Student: What surface of the target does this binder cover?

Tutor: A patch of helices, strand and loops on a translational machinery protein from Betaproteobacteria, mixing nonpolar and charged side chains. The structures and binding changes here come from computer prediction, not from the lab.

Student: The target sequence is: MSHYHCVVWIDHREAHVIHFKPDDAEESIIHPKSKHKAHLHHKEGVIGPGKTPPDDKYNQEVADAIKDAGEILIVGPSTAKLELFKYLQKHAPAIAARVVSVETVDHPTDGQLLKFARRHFEADDRMRPQT

The starting design, a 76-residue minibinder, is: MSEAERLYREARRFLKNGASKEELKEFSERALRFRRELGIPSANANISENDPGYLEELESFVYFAERFLKRYLESQ

Predicted complex (target, then binder):
Amino acid sequence: MSHYHCVVWIDHREAHVIHFKPDDAEESIIHPKSKHKAHLHHKEGVIGPGKTPPDDKYNQEVADAIKDAGEILIVGPSTAKLELFKYLQKHAPAIAARVVSVETVDHPTDGQLLKFARRHFEADDRMRPQT
Amino acid sequence: MSEAERLYREARRFLKNGASKEELKEFSERALRFRRELGIPSANANISENDPGYLEELESFVYFAERFLKRYLESQ
């Protein structure tokens, strides 16, 4: 595992995945494979108490992108981050166990996202010994 | 009893027994203040009360706060 830490910023349109270590980072972007979002939700789209219906293929692609990370931070502006975490708990519990937090973060640049994640994991590392 | 111990016990009680929206909101404010005092970066955006997932976001916050507080207390 060349990068131990990972941060995912996710909404219903895209996921930004950054794997990093102190001096290096690799970034990727994942998009839902839906042909046309308006087709599925426009006419039937009263969401009761709860949330937007999950996109399992999208969540699985994100799960595949983060599966080798040692510690994972999931962030996003709204419910997609919770849907991803629930998906991981159900379908990939070993990955879910490595999620250290799910936080609300609105529309950062990738540079801002990486900086936030580095600071977050640096604070966590100070509280306990780490390999 | 330290604030970390009070928060941890409260989080465990909420996870076991549930909590009202107001209890969850008050807990999140106290826990975020505690994290800020430790120098842990806060997110740039607050959980919006107008979001349809607001209650679920607060419940998720308690879940992760319990895990964070457990690690913190074990490191003391």

The first variant puts aspartate in place of both Gly53 and Glu56, and histidine in place of Tyr63. In the binder's third helix, Glu56 meets the target's Leu82 and forms a salt bridge with Lys86, while Tyr63 rests on Phe85. Loop residue Gly53 grazes Thr79. What happens?

Tutor: It ranks lower than the start. Asp53 settles against Thr79, but the shorter Asp56 loses the salt bridge and His63 leaves Phe85. Either loss could be responsible.

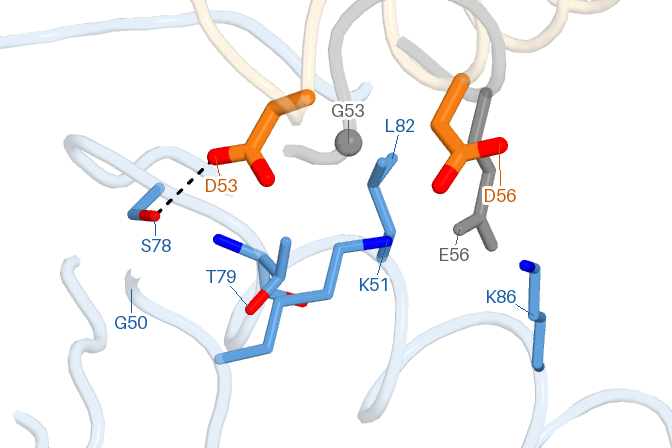
Aspartates replace binder Glu56 and Gly53 near Thr79, Leu82 and Lys86, with old side chains gray, new ones orange and target residues blue. Throughout, dashed lines are the polar contacts of just the one model drawn; the text goes by what most predictions agree on, which may be fewer bonds.

Student: What about alanine in place of Pro41, a loop residue lying against the target's Phe116 and Arg119?

Tutor: That is predicted to diminish binding. Ala41 keeps Arg119 and makes a backbone hydrogen bond to His120, but loses Phe116. Proline's ring probably both covers the aromatic side chain and steadies the loop.

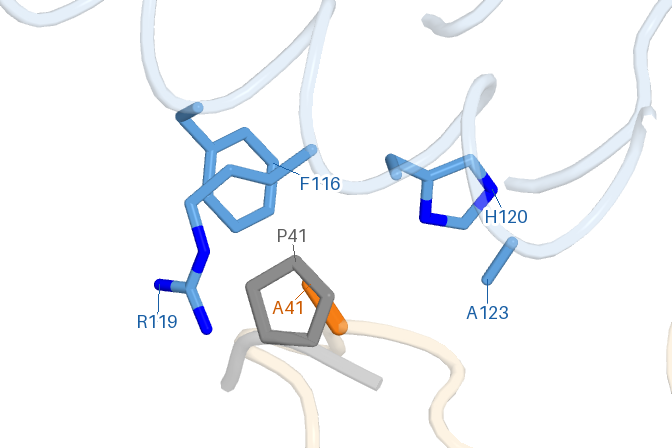
Alanine replaces binder Pro41 beside the target's Phe116, Arg119 and His120.

Student: Arg71, in the third helix, sits near a like charge, the target's Arg128. Suppose we have tyrosine in place of Arg71?

Tutor: Predicted affinity is lower. Tyr71 removes the like-charge pairing and lies against Met127 and Pro129, so the contacts leave the drop unexplained.

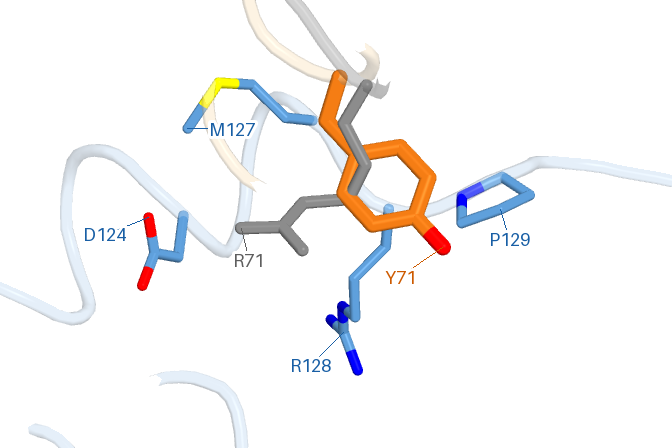
Tyrosine replaces binder Arg71 near the target's Asp124, Met127, Arg128 and Pro129.

Student: And aspartate in place of Ser60, which only brushes the target's Leu82 and Val102 from the same helix?

Tutor: The variant is less likely to bind, by the model. Asp60 makes glancing contact with Leu82 and Phe85, nonpolar neighbours that presumably offer its charge no compensation for lost water.

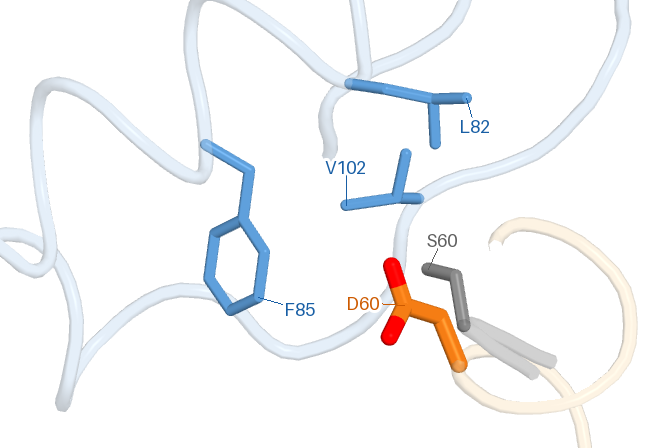
Aspartate replaces binder Ser60 near the target's Leu82, Phe85 and Val102.

Student: Next is phenylalanine in place of both Arg35 and Ile47, with glutamine in place of Glu59. Arg35, in the second helix, forms a salt bridge with the target's Glu103. Loop residue Ile47 skims Thr104, and Glu59 has no lasting target contact.

Tutor: This ranks lower. Phe35 loses the bridge, Phe47 still only skims Thr104, and Gln59 stays clear. The missing charge pair is the likeliest cause, though it isn't isolated here.

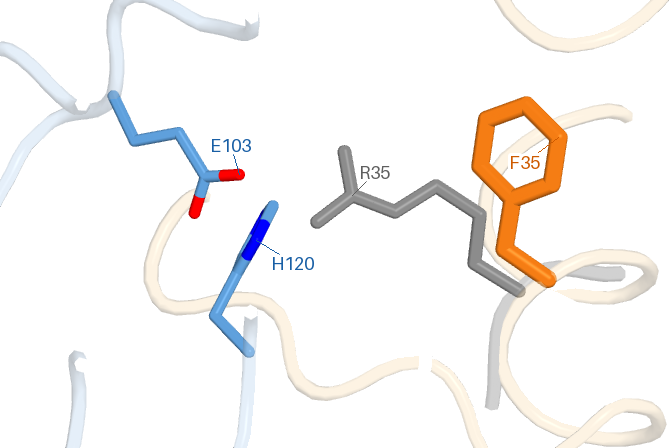
Phenylalanine replaces binder Arg35 near the target's Glu103 and His120.

Student: What does aspartate in place of Arg35 do alone, given that bridge to Glu103?

Tutor: It is predicted to diminish binding. Asp35 finds no stable partner. Together with the phenylalanine variant, this suggests that the target's Glu103 favors a long, positive side chain opposite it.

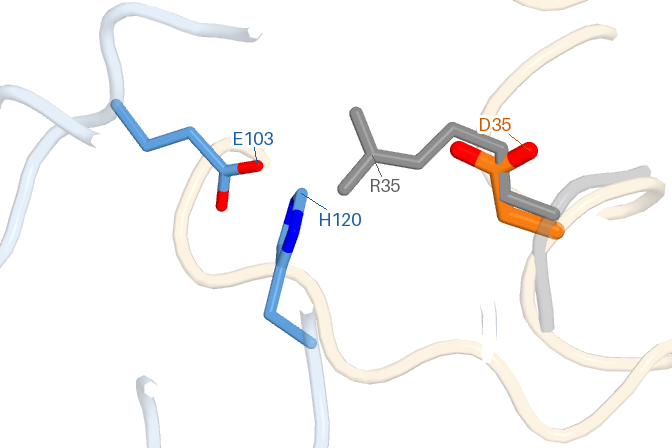
Aspartate replaces binder Arg35 near the target's Glu103 and His120.

Student: Now take leucine in place of Ile40, threonine in place of Phe64 and leucine in place of Arg67. Loop residue Ile40 touches the target's Ala123. In the third helix, Phe64 nestles against Phe85 and the stretch from Val99 to Val102, and Arg67 hydrogen-bonds to the backbone of Ala97 and Val99.

Tutor: Predicted affinity is far lower, and the model cannot place the binder reliably, so new contacts can't be read. Threonine is probably too small for phenylalanine's niche, and leucine's side chain cannot donate hydrogen bonds, but the blame can't be divided.

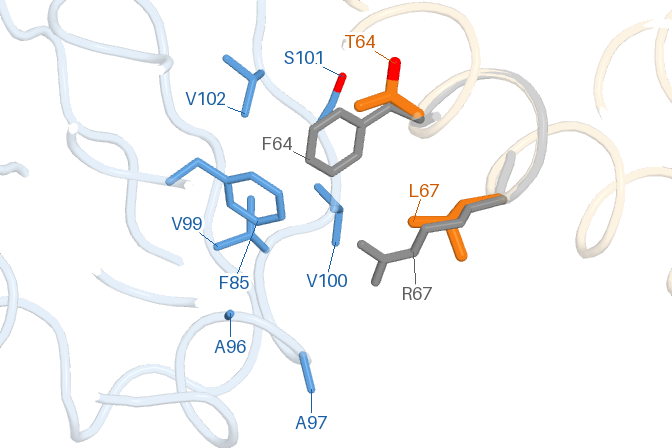
Thr64 and Leu67 replace binder Phe64 and Arg67 near the target's Phe85, Ala97 and Val99 to Val102, with the variant overlaid on the earlier design's pose.

Student: How about leucine in place of Ser60, with its faint contacts to Leu82 and Val102?

Tutor: That is predicted to boost binding, and it becomes the best design so far. Leu60 reaches the target's Phe85, probably burying nonpolar surface that serine leaves uncovered and aspartate suits poorly.

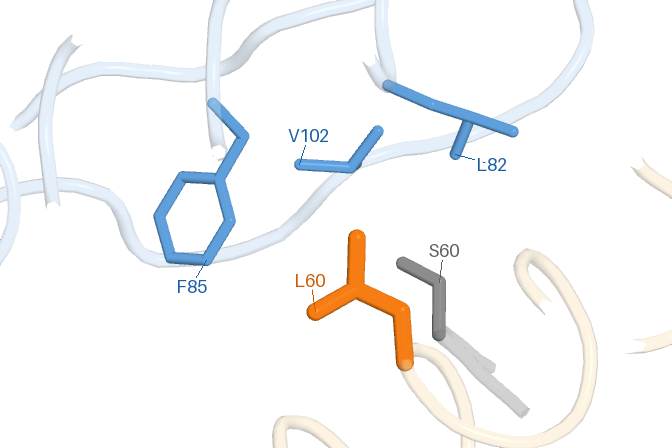
Leucine replaces binder Ser60 among the target's Leu82, Phe85 and Val102.

Student: Building on that, what about histidine in place of Tyr72, which leans on the target's Met127 late in the third helix?

Tutor: The ranking is about the same, so the mutation isn't kept. His72 only grazes Met127, suggesting that tyrosine's fuller contact adds little.

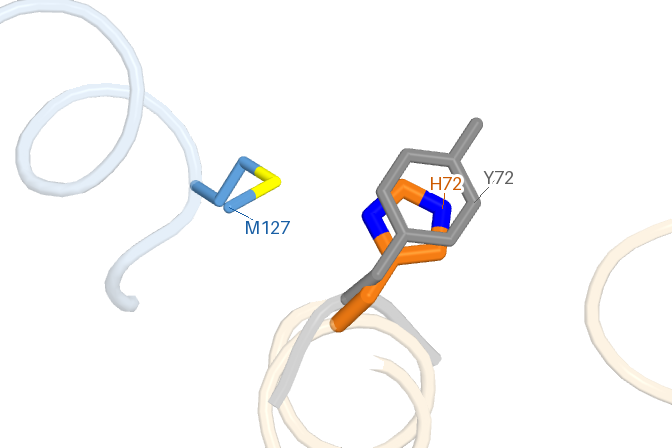
Histidine replaces binder Tyr72 beside the target's Met127.

Student: Suppose histidine in place of Tyr72 comes with phenylalanine in place of Ser42 and aspartate in place of Glu57. Loop residue Ser42 brushes the target's Phe116. Glu57, in the third helix, pairs with Lys81 and hydrogen-bonds to Thr104.

Tutor: The variant is far less likely to bind, by the model, and has no dependable docked position. Histidine alone is about neutral, so the other mutations or the combination seem responsible, but no contacts show how.

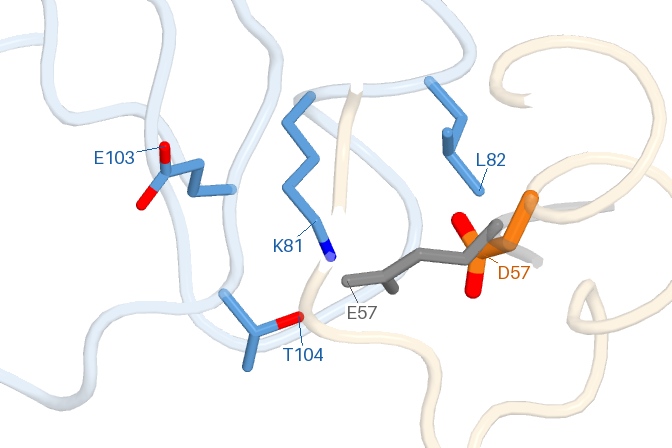
Aspartate replaces binder Glu57 near the target's Lys81, Leu82, Glu103 and Thr104.

Student: Then comes isoleucine in place of Ala43, lysine in place of Leu60 and alanine in place of Glu74. Loop residue Ala43 lightly meets the target's Thr104, Val105 and Phe116, Leu60 rests on Phe85, and Glu74 has no regular partner.

Tutor: It ranks far lower. Ile43 presses against Val105 and Phe116, Lys60 against Leu82 and Phe85, and Ala74 grazes Pro129. Another charge in the nonpolar site at 60 is a plausible cause, though the other mutations may contribute.

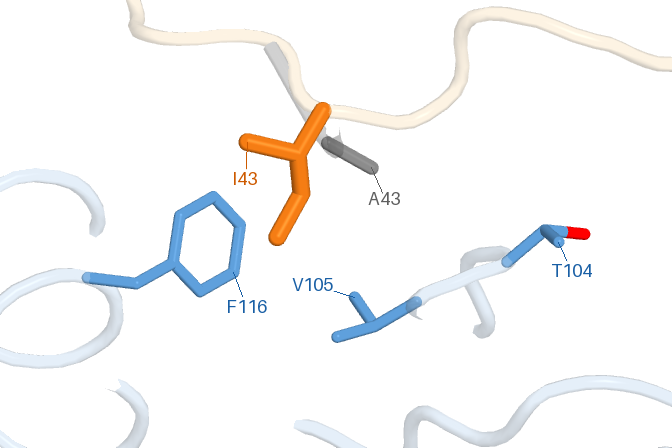
Isoleucine replaces binder Ala43 near the target's Thr104, Val105 and Phe116.

Student: And glutamate in place of Pro41, methionine in place of Ala45 and arginine in place of Glu56? Pro41 covers the target's Phe116, Arg119 and His120, its loop neighbour Ala45 skims Thr104 and Asp106, and Glu56 meets Leu82 and pairs with Lys86.

Tutor: Predicted affinity is lower. Glu41 loses His120, Met45 makes no stable contact, and Arg56 sets a positive charge beside Lys86. Elsewhere, the binder's Asp51 gains a hydrogen bond to Ser78, its Ser75 loses one to Met127, and its Arg71 nears Arg128. Trading attraction for repulsion probably contributes.

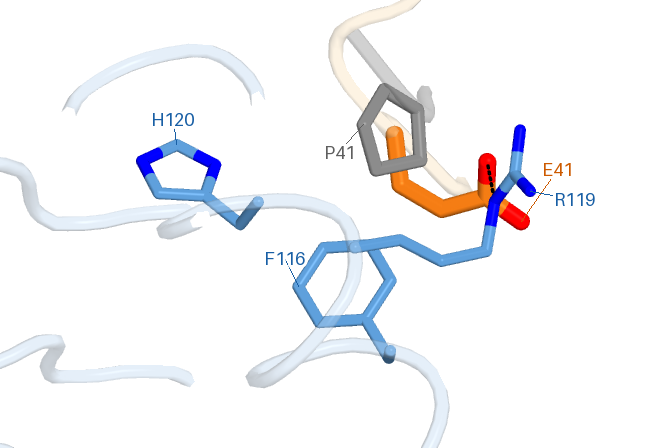
Glutamate replaces binder Pro41 beside the target's Phe116, Arg119 and His120.

Student: What about leucine in place of Phe14, proline in place of Ala43 and histidine in place of Tyr72? Phe14, in the first helix, is off the interface. Ala43 lightly meets the target's Thr104, Val105 and Phe116, and Tyr72 leans on Met127.

Tutor: This is more likely to bind, by the model, and all three mutations enter the best design so far. Pro43 meets Glu103, and the binder's Asn44 now touches Val105. Leu14 stays off the target and His72 grazes Met127. Proline may stiffen the loop usefully, but no variant tests it alone.

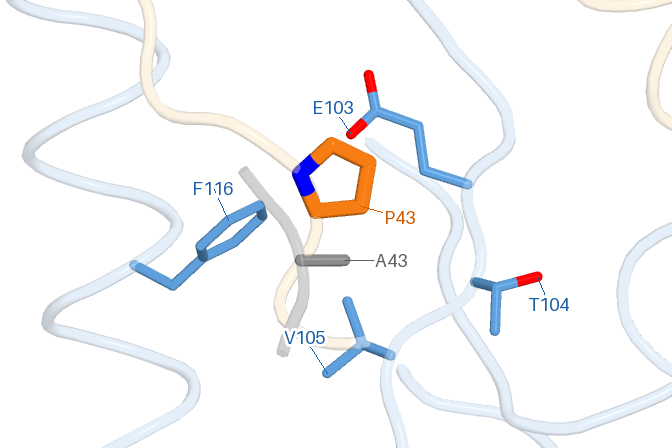
Proline replaces binder Ala43 near the target's Glu103, Thr104, Val105 and Phe116.

Student: Now we have methionine in place of both Leu38 and Phe64, and arginine in place of Glu56. Leu38, in the second helix, touches the target's Met127. Glu56 meets Leu82 and Lys86, and Phe64 fills its niche between Phe85 and Val99 to Val102.

Tutor: These are predicted to diminish binding sharply. Met38 keeps Met127, and the binder's Arg67 gains a hydrogen bond to Val99's backbone. However, Arg56 loses the salt bridge, and Met64 loses Val100 and Val102. A flexible chain probably fills that niche less well than a broad ring, although the lost bridge could matter too.

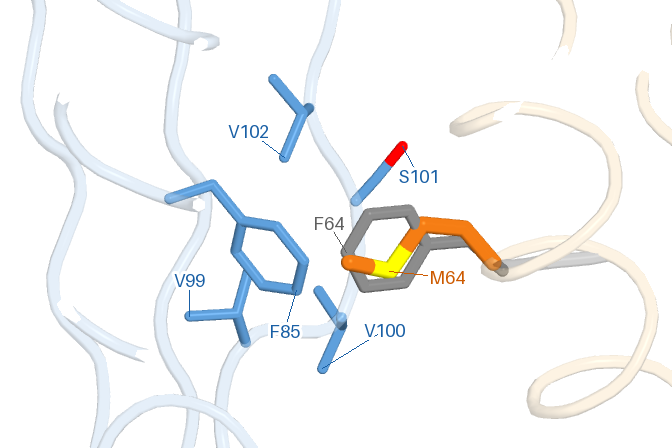
Methionine replaces binder Phe64 near the target's Phe85 and Val99 to Val102.

Student: How does phenylalanine fare in place of Leu60, which rests on the target's Phe85?

Tutor: Predicted affinity is essentially unchanged, so leucine stays. Phe60 reaches Leu82, Phe85 and Lys86, while the binder's Asp-facing loop aside, its Glu57 gains Leu82 and its Arg67 bonds to Val99's backbone. Leucine apparently already supplies the useful nonpolar coverage.

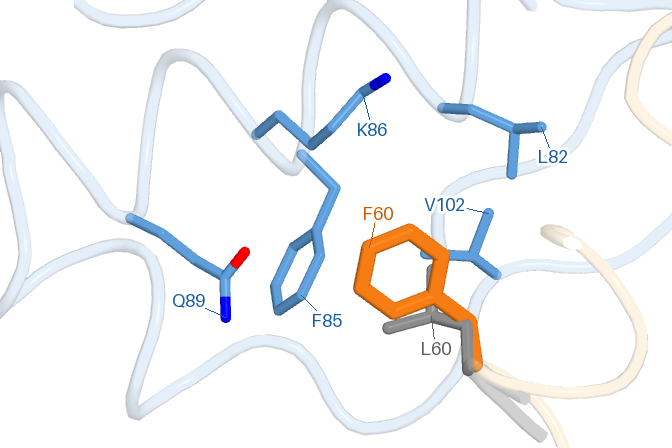
Phenylalanine replaces binder Leu60 near the target's Leu82, Phe85, Lys86 and Val102.

Student: Consider glutamine in place of Asn44, isoleucine in place of Leu60 and methionine in place of Arg71. Loop residue Asn44 touches the target's Val105, Leu60 touches Phe85, and Arg71 brushes Asp124 and Arg128.

Tutor: The variant ranks far lower. Gln44 hydrogen-bonds to the backbone of Thr104 and Asp106, and Met71 lies against Arg128. Ile60 meets Val102 instead of Phe85, and the binder's Glu57 loses its bond to Thr104's backbone. Side-chain shape may matter at 60, but the cause isn't isolated.

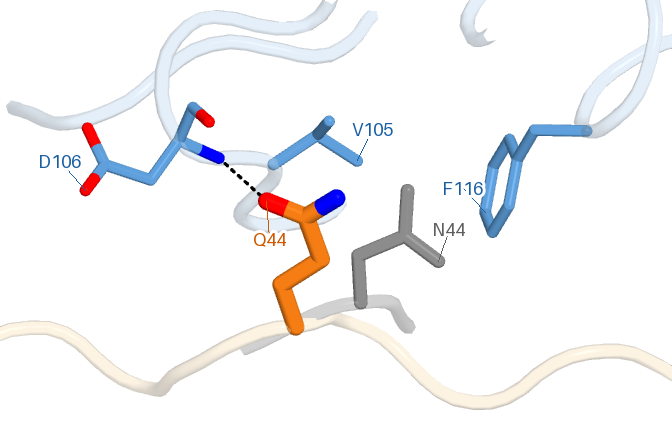
Glutamine replaces binder Asn44 near the target's Val105, Asp106 and Phe116.

Student: What about phenylalanine in place of Ser42, valine in place of Ile47 and aspartate in place of Glu57? Ser42 brushes the target's Phe116, Ile47 rests on Thr104, and Glu57 pairs with Lys81 and bonds to Thr104's side chain and backbone.

Tutor: Predicted affinity is higher, making this the best design so far. Phe42 only brushes Phe116 and Val47 keeps Thr104. Asp57 retains the salt bridge and side-chain hydrogen bond and adds Leu82. The binder's loop shifts: Pro43 meets Phe116, Ala45 meets Thr104 and Asn44 bonds backbone to backbone with Asp106, while earlier loop contacts with His120, Glu103 and Val105 lapse. Phe42, Asp57 and His72 fared badly together before, so their effect seems to depend on the surrounding sequence, perhaps Pro43 or Val47.

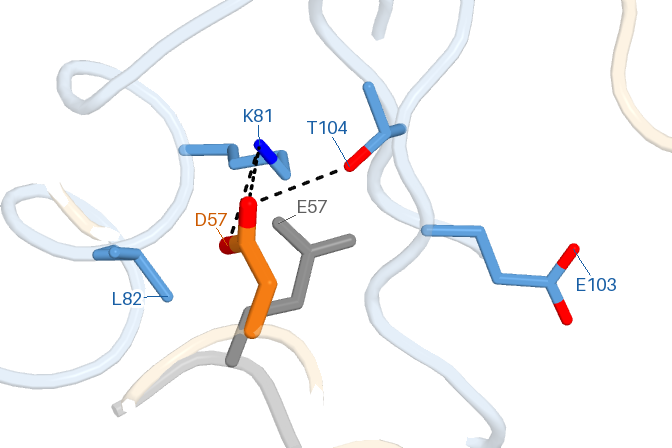
Aspartate replaces binder Glu57 beside the target's Lys81, Leu82, Glu103 and Thr104.

Student: And glutamate in place of Gly39, arginine in place of Asn44 and serine in place of Gly53, all in loops? Gly39 skims the target's Arg119, Asn44 has its backbone bond to Asp106, and Gly53 grazes Thr79 and Leu82.

Tutor: That is far less likely to bind, by the model. Ser53 rests on Thr79 and the binder's Tyr63 regains Phe85, but Glu39 merely skims Arg126, and Arg44 skims Glu103 and Thr104. Both Asn44's and Asn46's bonds to Asp106 disappear, Ile40 leaves His120, and Pro41 leaves Phe116. Glycine allows unusual backbone angles, so these mutations may distort the loop.

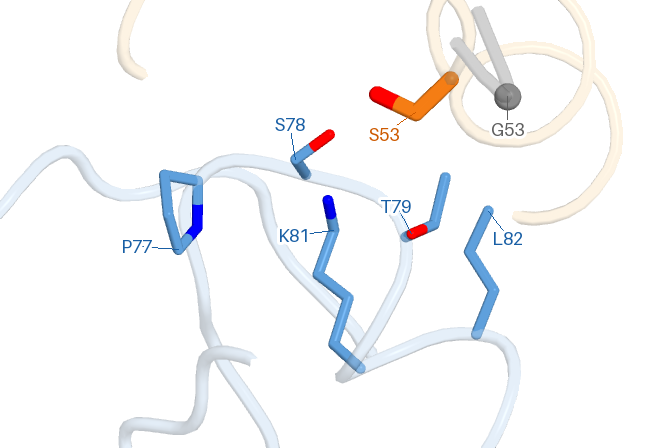
Serine replaces binder Gly53 near the target's Ser78, Thr79 and Leu82.

Student: Which design comes out best overall?

Tutor: The one carrying Leu14, Phe42, Pro43, Val47, Asp57, Leu60 and His72. It ranks far higher than the start, with a confidently predicted interface: MSEAERLYREARRLLKNGASKEELKEFSERALRFRRELGIPFPNANVSENDPGYLEDLELFVYFAERFLKRHLESQ

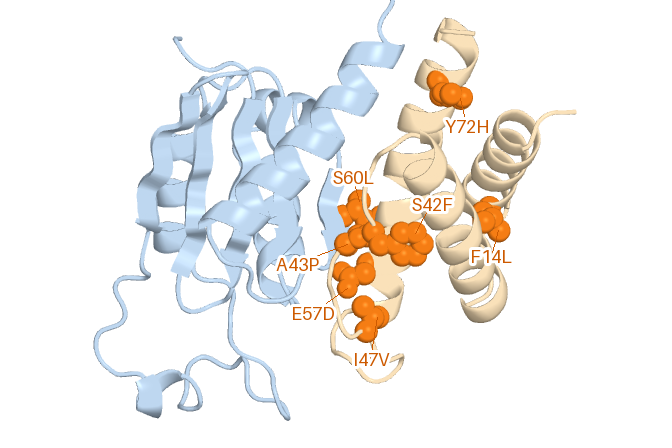
The final complex shows the target in pale blue and the binder in pale orange, with side chains that differ from the start as orange spheres.

Student: So what does this target want from a binder?

Tutor: The predictions favor nonpolar coverage of its Phe85 and Val99 to Val102, with phenylalanine at binder position 64 and leucine or phenylalanine at 60. Around that, they favor complementary charges: Arg35 opposite the target's Glu103, Glu56 opposite Lys86, and an acid at 57 for Lys81 and Thr104. Arg71 is also retained, and pairs with Asp124 in the final model.

They favor a binder loop that lays Pro41 and Pro43 against the target's Phe116 and offers backbone hydrogen bonds to Asp106. The binder's Phe68, His72 and Ser75 cover Met127, with tyrosine about equally suitable at 72.

They disfavor charge at 60 and replacing Arg35, Pro41 or Arg71. On weaker evidence from combined mutations, they also discourage shrinking Phe64, shortening or reversing the charged side chain at 56, and altering Asn44 or the glycines at 39 and 53.